Client: My target is COMM domain-containing protein 10, and my binder is an antibody Fv.

Target: MPLGKLTLKLCFMNLFSMKKAVSLINAIDIGRFPRLLTRILQKLHLKAENSFSEEEEEKLQAAFSLEKQDLHLVLETISFILEQAVYHNVKPAALQQQLENIRLTQDKAEAFVNAWSSMGQETVEKFRQRILAPHKV

Starting Fv: VH: EVQLVQSGAEVKKPGASVKVSCKASGYTFTSYYMHWVRQAPGQGLEWIGGIDISTGQPIYRRKFQGRVTMTADTSTSTVYMELSSLRSEDTAVYYCARYGILGHDYWGQGTLVTVSS VL: DVQVTQSPSSLSASVGDRVTITCRSSQSVELLPGNNMLSWYLHKPGKAPQLLIYEASNRFSGVPDRFSGSGSGTDFTLTISSLQPEDFATYYCMQTFLPPITFGQGTKVEIK

Where is the site?

Consultant: It spans a loop and helix around D29, R32 and R35, a helical stretch around L60, and a patch around D107. All structures and outcomes here are predicted, not measured. H: and L: mark the binder's heavy and light chains, and target residues have no prefix. Numbering is sequential along each chain.

Client: What happens with L:E55→Q and L:F97→Y?

Consultant: That variant ranks far worse than the start. L:E55 forms a salt bridge with R35, and L:F97 hydrogen-bonds to R32 through its backbone. Removing the charge may be the costlier change, but the variant has no reliable pose to confirm it.

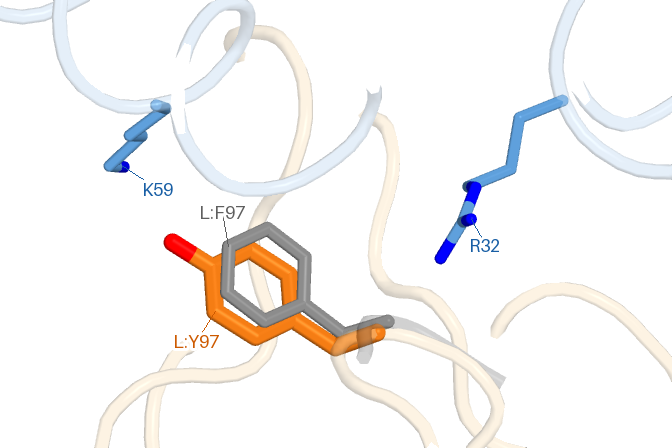
L:F97→Y overlaid on the starting pose near R32 and K59, with the old side chain gray, the new orange and target residues blue. Here and below, any dashes link polar atoms that lie close in one sampled model; the discussion ignores those that don't recur across predictions.

Client: And L:F97→Y with L:T96→A?

Consultant: Computed binding goes down, and the pose is uncertain. Both original residues hold R32 through backbone atoms, which the substitutions retain, so the contacts don't explain the drop.

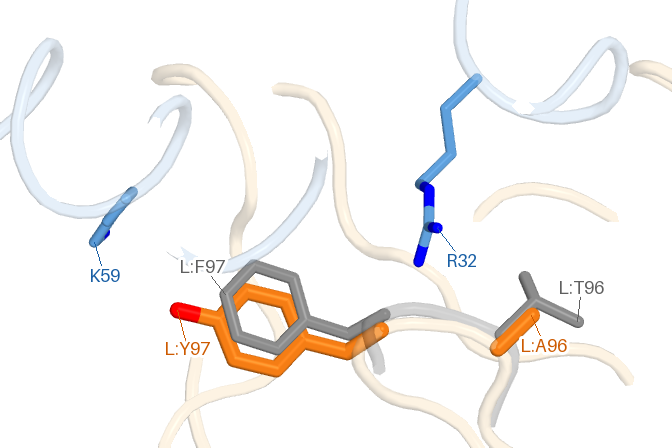
L:F97→Y and L:T96→A overlaid on the starting pose near R32 and K59.

Client: What about L:N35→L with L:P100→L?

Consultant: It is predicted to bind far worse, with no dependable placement. L:N35 rests against R35, which may prefer a polar neighbor. L:P100 has no steady target contact but may shape its loop. Either could matter.

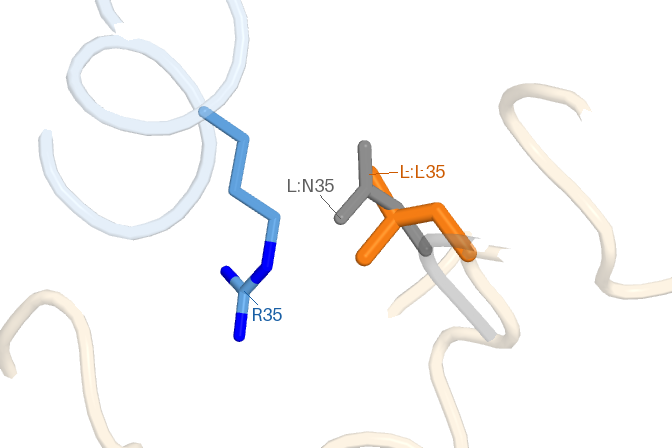
L:N35→L overlaid on the starting pose beside R35.

Client: L:P33→R alone?

Consultant: Computed binding goes down sharply. The proline sits against E56. Arginine might seem a natural partner for that acid, but no convincing pose emerges. Repulsion from nearby R35 and R39, or a looser CDR-L1, could be responsible.

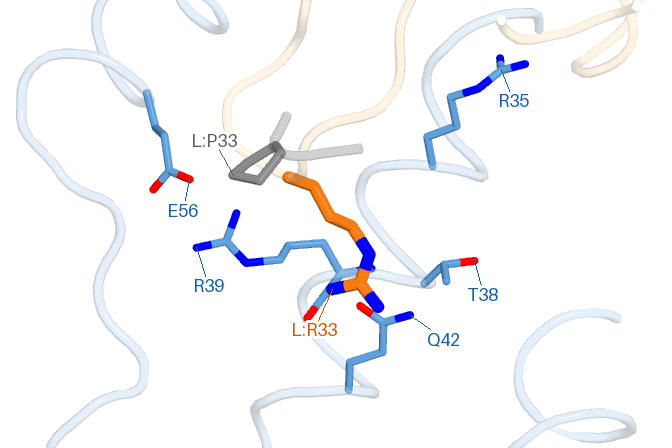
L:P33→R overlaid on the starting pose near R35, R39 and E56.

Client: How about H:Y33→D, H:Y99→F, L:N35→L and L:L98→G together?

Consultant: They rank far worse. Originally both tyrosines lie against D29 and hydrogen-bond to its loop, while L:N35 meets R35 and L:L98 meets A62. With so many changes and no settled pose, the blame can't be assigned.

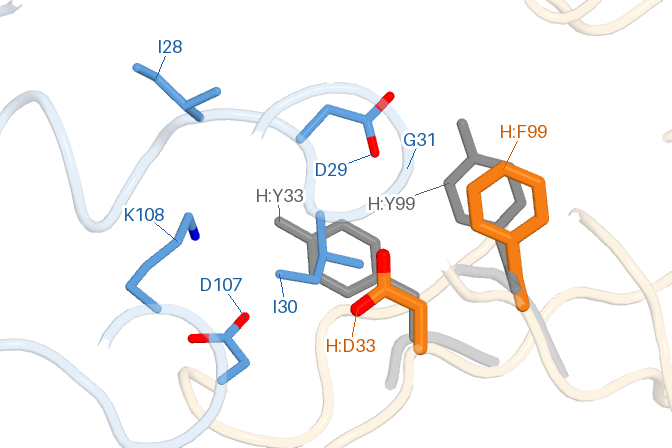
H:Y33→D and H:Y99→F overlaid on the starting pose near I28, D29, I30 and G31.

Client: What does L:T96→D do?

Consultant: By the model, it is far less likely to bind. The bond to R32 comes from this position's backbone, so an added carboxylate need not reach the arginine. It may disturb CDR-L3 instead, though the pose is unresolved.

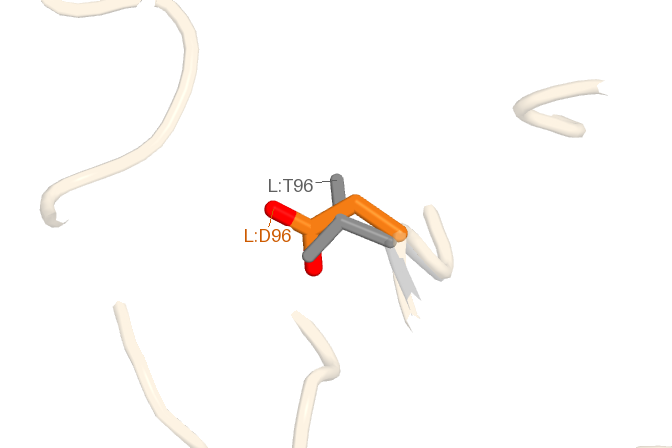
L:T96→D overlaid on the starting pose, with no target residue close enough to draw.

Client: And H:S54→R with L:L32→I?

Consultant: That is expected to be a much weaker binder, without a trustworthy pose. H:S54 touches T105, and L:L32 nestles among R39, F52, E56 and L60. Arginine may crowd the former spot, or isoleucine's branching may fit the latter poorly.

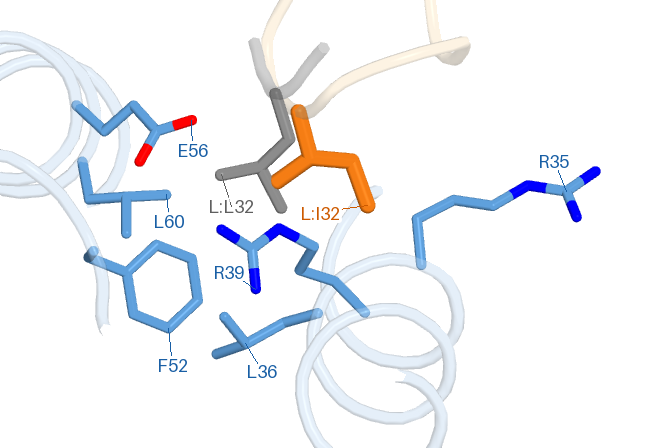
L:L32→I among R39, F52, E56 and L60.

Client: H:Y99→K with H:I101→G?

Consultant: It ranks far worse, so the start remains the current lead. H:Y99 hydrogen-bonds to D29, while H:I101 leans on P34 and bonds to R35 through its backbone. The variant can't be placed reliably; losing the ring or loosening CDR-H3 could explain that.

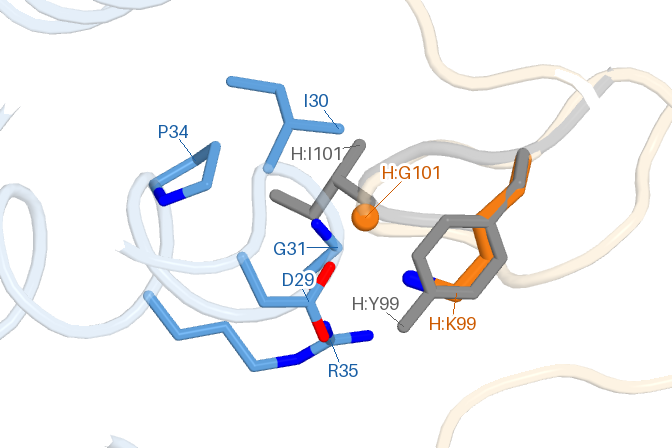
H:Y99→K and H:I101→G overlaid on the starting pose near D29, P34 and R35.

Client: What about H:Y33→F with H:I101→P?

Consultant: Computed binding goes up sharply, making this the current lead. Phenylalanine stays against D29 and I30 but gives up the hydrogen bond to I28's backbone. Proline keeps the P34 and R35 contacts, and L:E55 loses its packing against R35 while keeping the salt bridge. These contacts don't explain the gain. Proline may stiffen CDR-H3 usefully, but neither substitution is isolated.

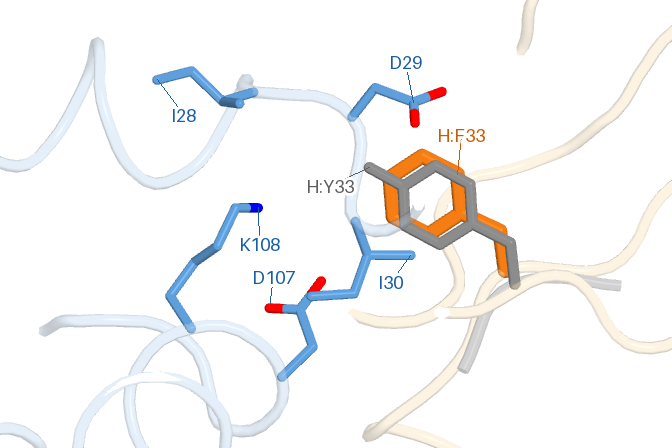
H:Y33→F near I28, D29 and I30.

Client: From there, H:F33→D?

Consultant: It is predicted to bind far worse. Aspartate still touches I30, but replaces the ring with a negative charge close to D29 and D107, which probably repel it. L:L32 also loses contact with E56.

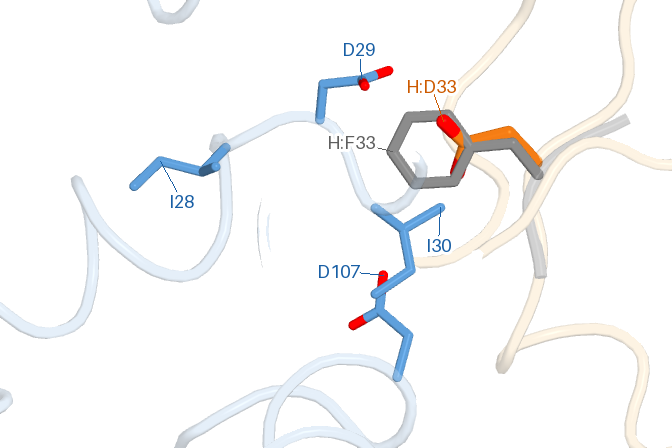
H:F33→D near D29, I30 and D107.

Client: And H:D52→H with H:P101→I?

Consultant: That ranks worse than the current lead. Histidine removes a like-charge pairing with D107, hydrogen-bonds to it and to N26's backbone, and touches T105. Isoleucine keeps proline's contacts, but H:Y99 loses touch with I30. Giving up proline's rigidity may outweigh the new bonds, or histidine may carry its own cost.

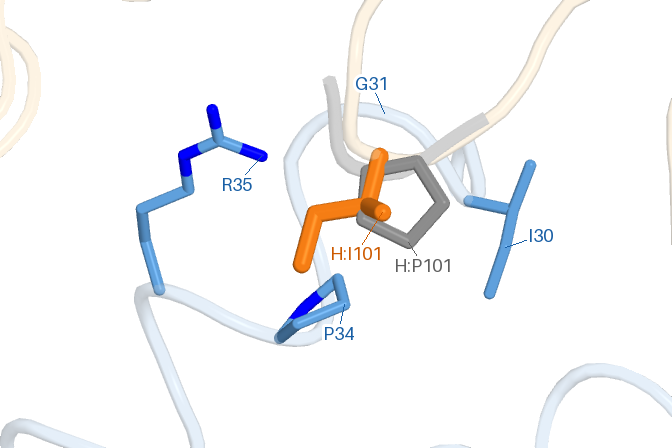
H:P101→I near P34 and R35.

Client: H:Y99→F by itself?

Consultant: Computed binding goes down steeply, leaving no credible pose. The tyrosine lies along D29, I30 and G31 and hydrogen-bonds to D29. Phenylalanine lacks only the hydroxyl, which suggests that this bond is an anchor.

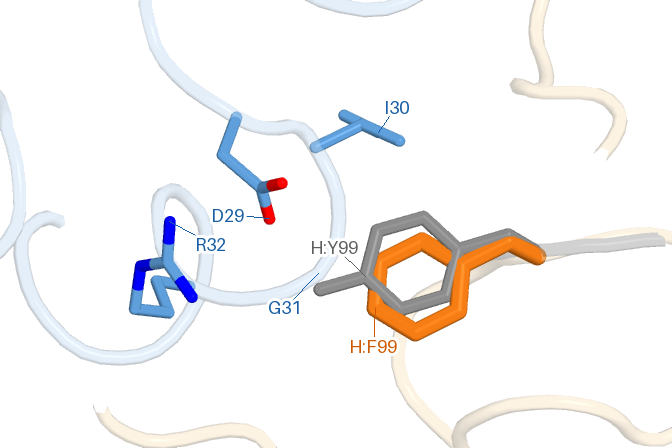
H:Y99→F overlaid on the current lead's pose near D29, I30 and G31.

Client: What about L:L31→A?

Consultant: It is expected to be a far weaker binder. Leucine fits against R32 and L60, and alanine is probably too short to bridge them, although its placement is uncertain.

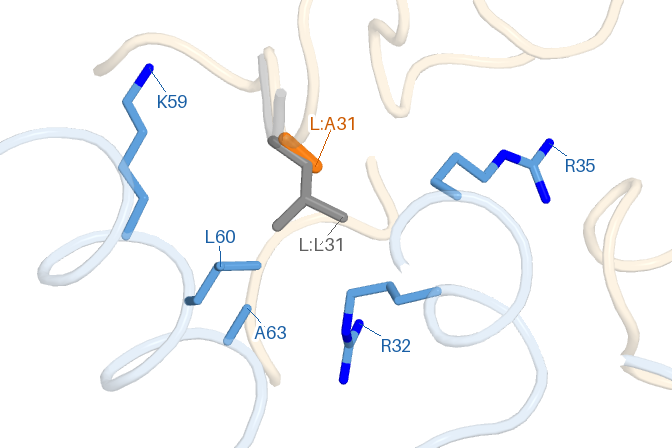
L:L31→A overlaid on the current lead's pose near R32 and L60.

Client: And H:Y99→F with L:I101→L?

Consultant: This ranks far worse, again without a firm pose. L:I101 makes no steady target contact, and removing the hydroxyl that bonds to D29 already causes a large drop by itself.

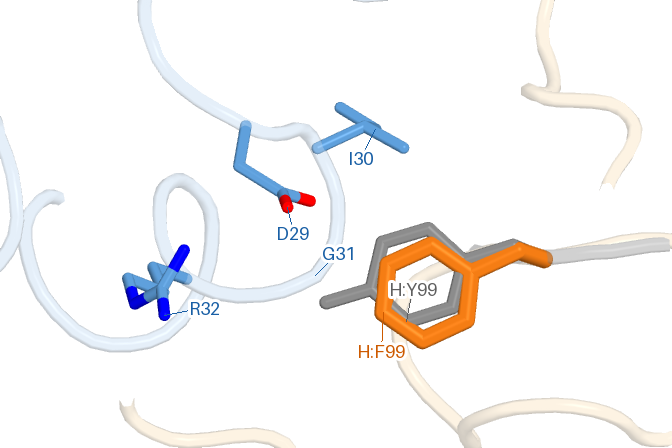
H:Y99→F near D29, I30, G31 and R32.

Client: How do H:T30→H, H:Y99→R, L:Y54→Q and L:E55→Q fare?

Consultant: By the model, that variant is much less likely to bind. It alters the hydrogen-bond partners of Q106 and D29 and the salt-bridge partner of R35, which L:Y54 only grazes. No clear pose emerges, and the effects can't be separated.

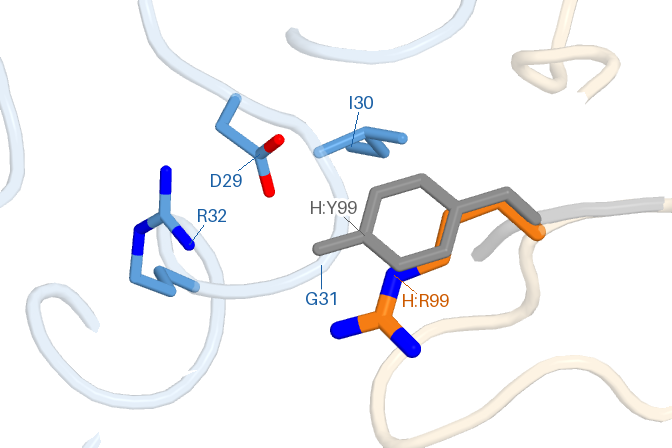
H:Y99→R overlaid on the current lead's pose near D29 and R32.

Client: What does L:P99→T do?

Consultant: It is predicted to bind far better and becomes the current lead. Proline hardly reaches R32, whereas threonine hydrogen-bonds to it, and L:F97 gains contact with A63. A small polar group plausibly suits the arginine, and CDR-L3 may also settle closer.

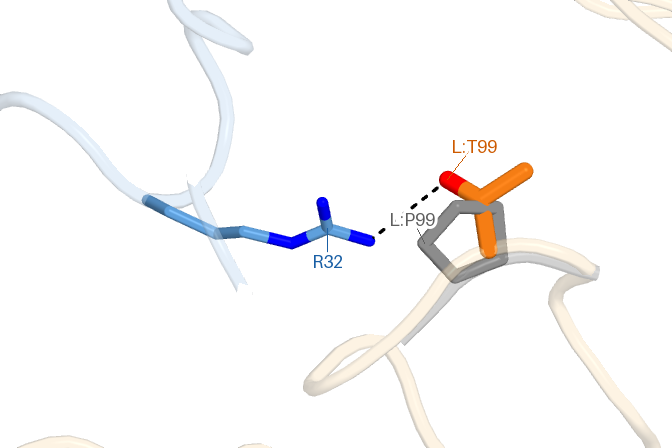
L:P99→T beside R32.

Client: And H:F33→Y, H:D52→N, H:T55→I and H:P101→Y?

Consultant: Computed binding goes up, and all four are kept. H:Y33 hydrogen-bonds to K108 and I28's backbone. H:N52 removes the negative charge beside D107 and bonds to N26's backbone. H:I55 rests on N26 and A27, where threonine only brushes N26 and T105. H:Y101 keeps proline's contacts and adds packing against R35, so proline isn't essential there. Each change looks helpful, but none can be credited alone.

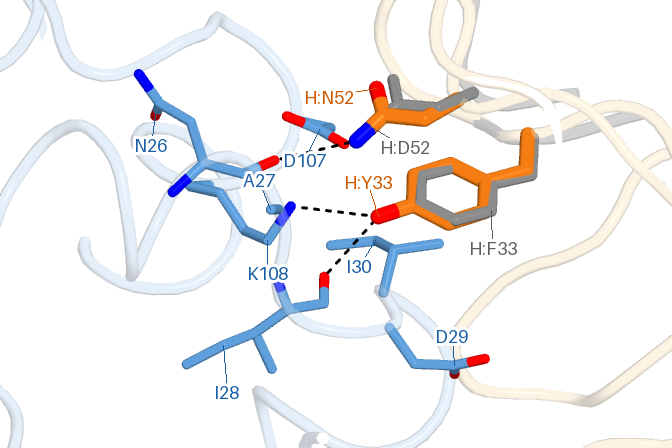
H:F33→Y and H:D52→N near N26, I28, D107 and K108.

Client: Which design ranks best overall?

Consultant: That one. It ranks far better than the start, with a confidently predicted interface. Its net substitutions are H:D52→N, H:T55→I, H:I101→Y and L:P99→T.

Its sequence: VH: EVQLVQSGAEVKKPGASVKVSCKASGYTFTSYYMHWVRQAPGQGLEWIGGINISIGQPIYRRKFQGRVTMTADTSTSTVYMELSSLRSEDTAVYYCARYGYLGHDYWGQGTLVTVSS VL: DVQVTQSPSSLSASVGDRVTITCRSSQSVELLPGNNMLSWYLHKPGKAPQLLIYEASNRFSGVPDRFSGSGSGTDFTLTISSLQPEDFATYYCMQTFLTPITFGQGTKVEIK

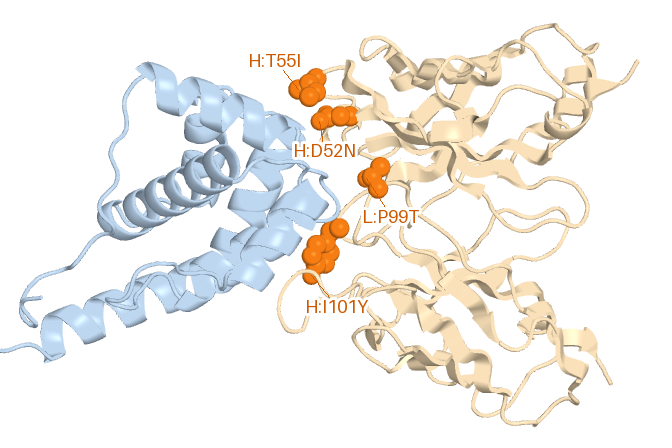
The final complex, with the target pale blue, the binder pale orange and side chains that differ from the start as orange spheres.

Client: So what does this target want from a binder?

Consultant: At the D29 loop, the predictions favor aromatic rings: H:Y99 with its hydroxyl, and tyrosine or phenylalanine at H:33. Around R32, they favor the bulk of L:L31, backbone hydrogen bonds from CDR-L3, and a small polar partner in L:T99.

Evidence from combined substitutions is less direct. It supports neutral H:N52 near D107, hydrophobic H:I55 against N26 and A27, tyrosine or proline at H:101 against P34, acidic L:E55 facing R35, and L:L32 against F52 and L60.

Avoid aspartate at H:33 or L:96, arginine at L:33, shortening L:L31, and removing the hydroxyl of H:Y99.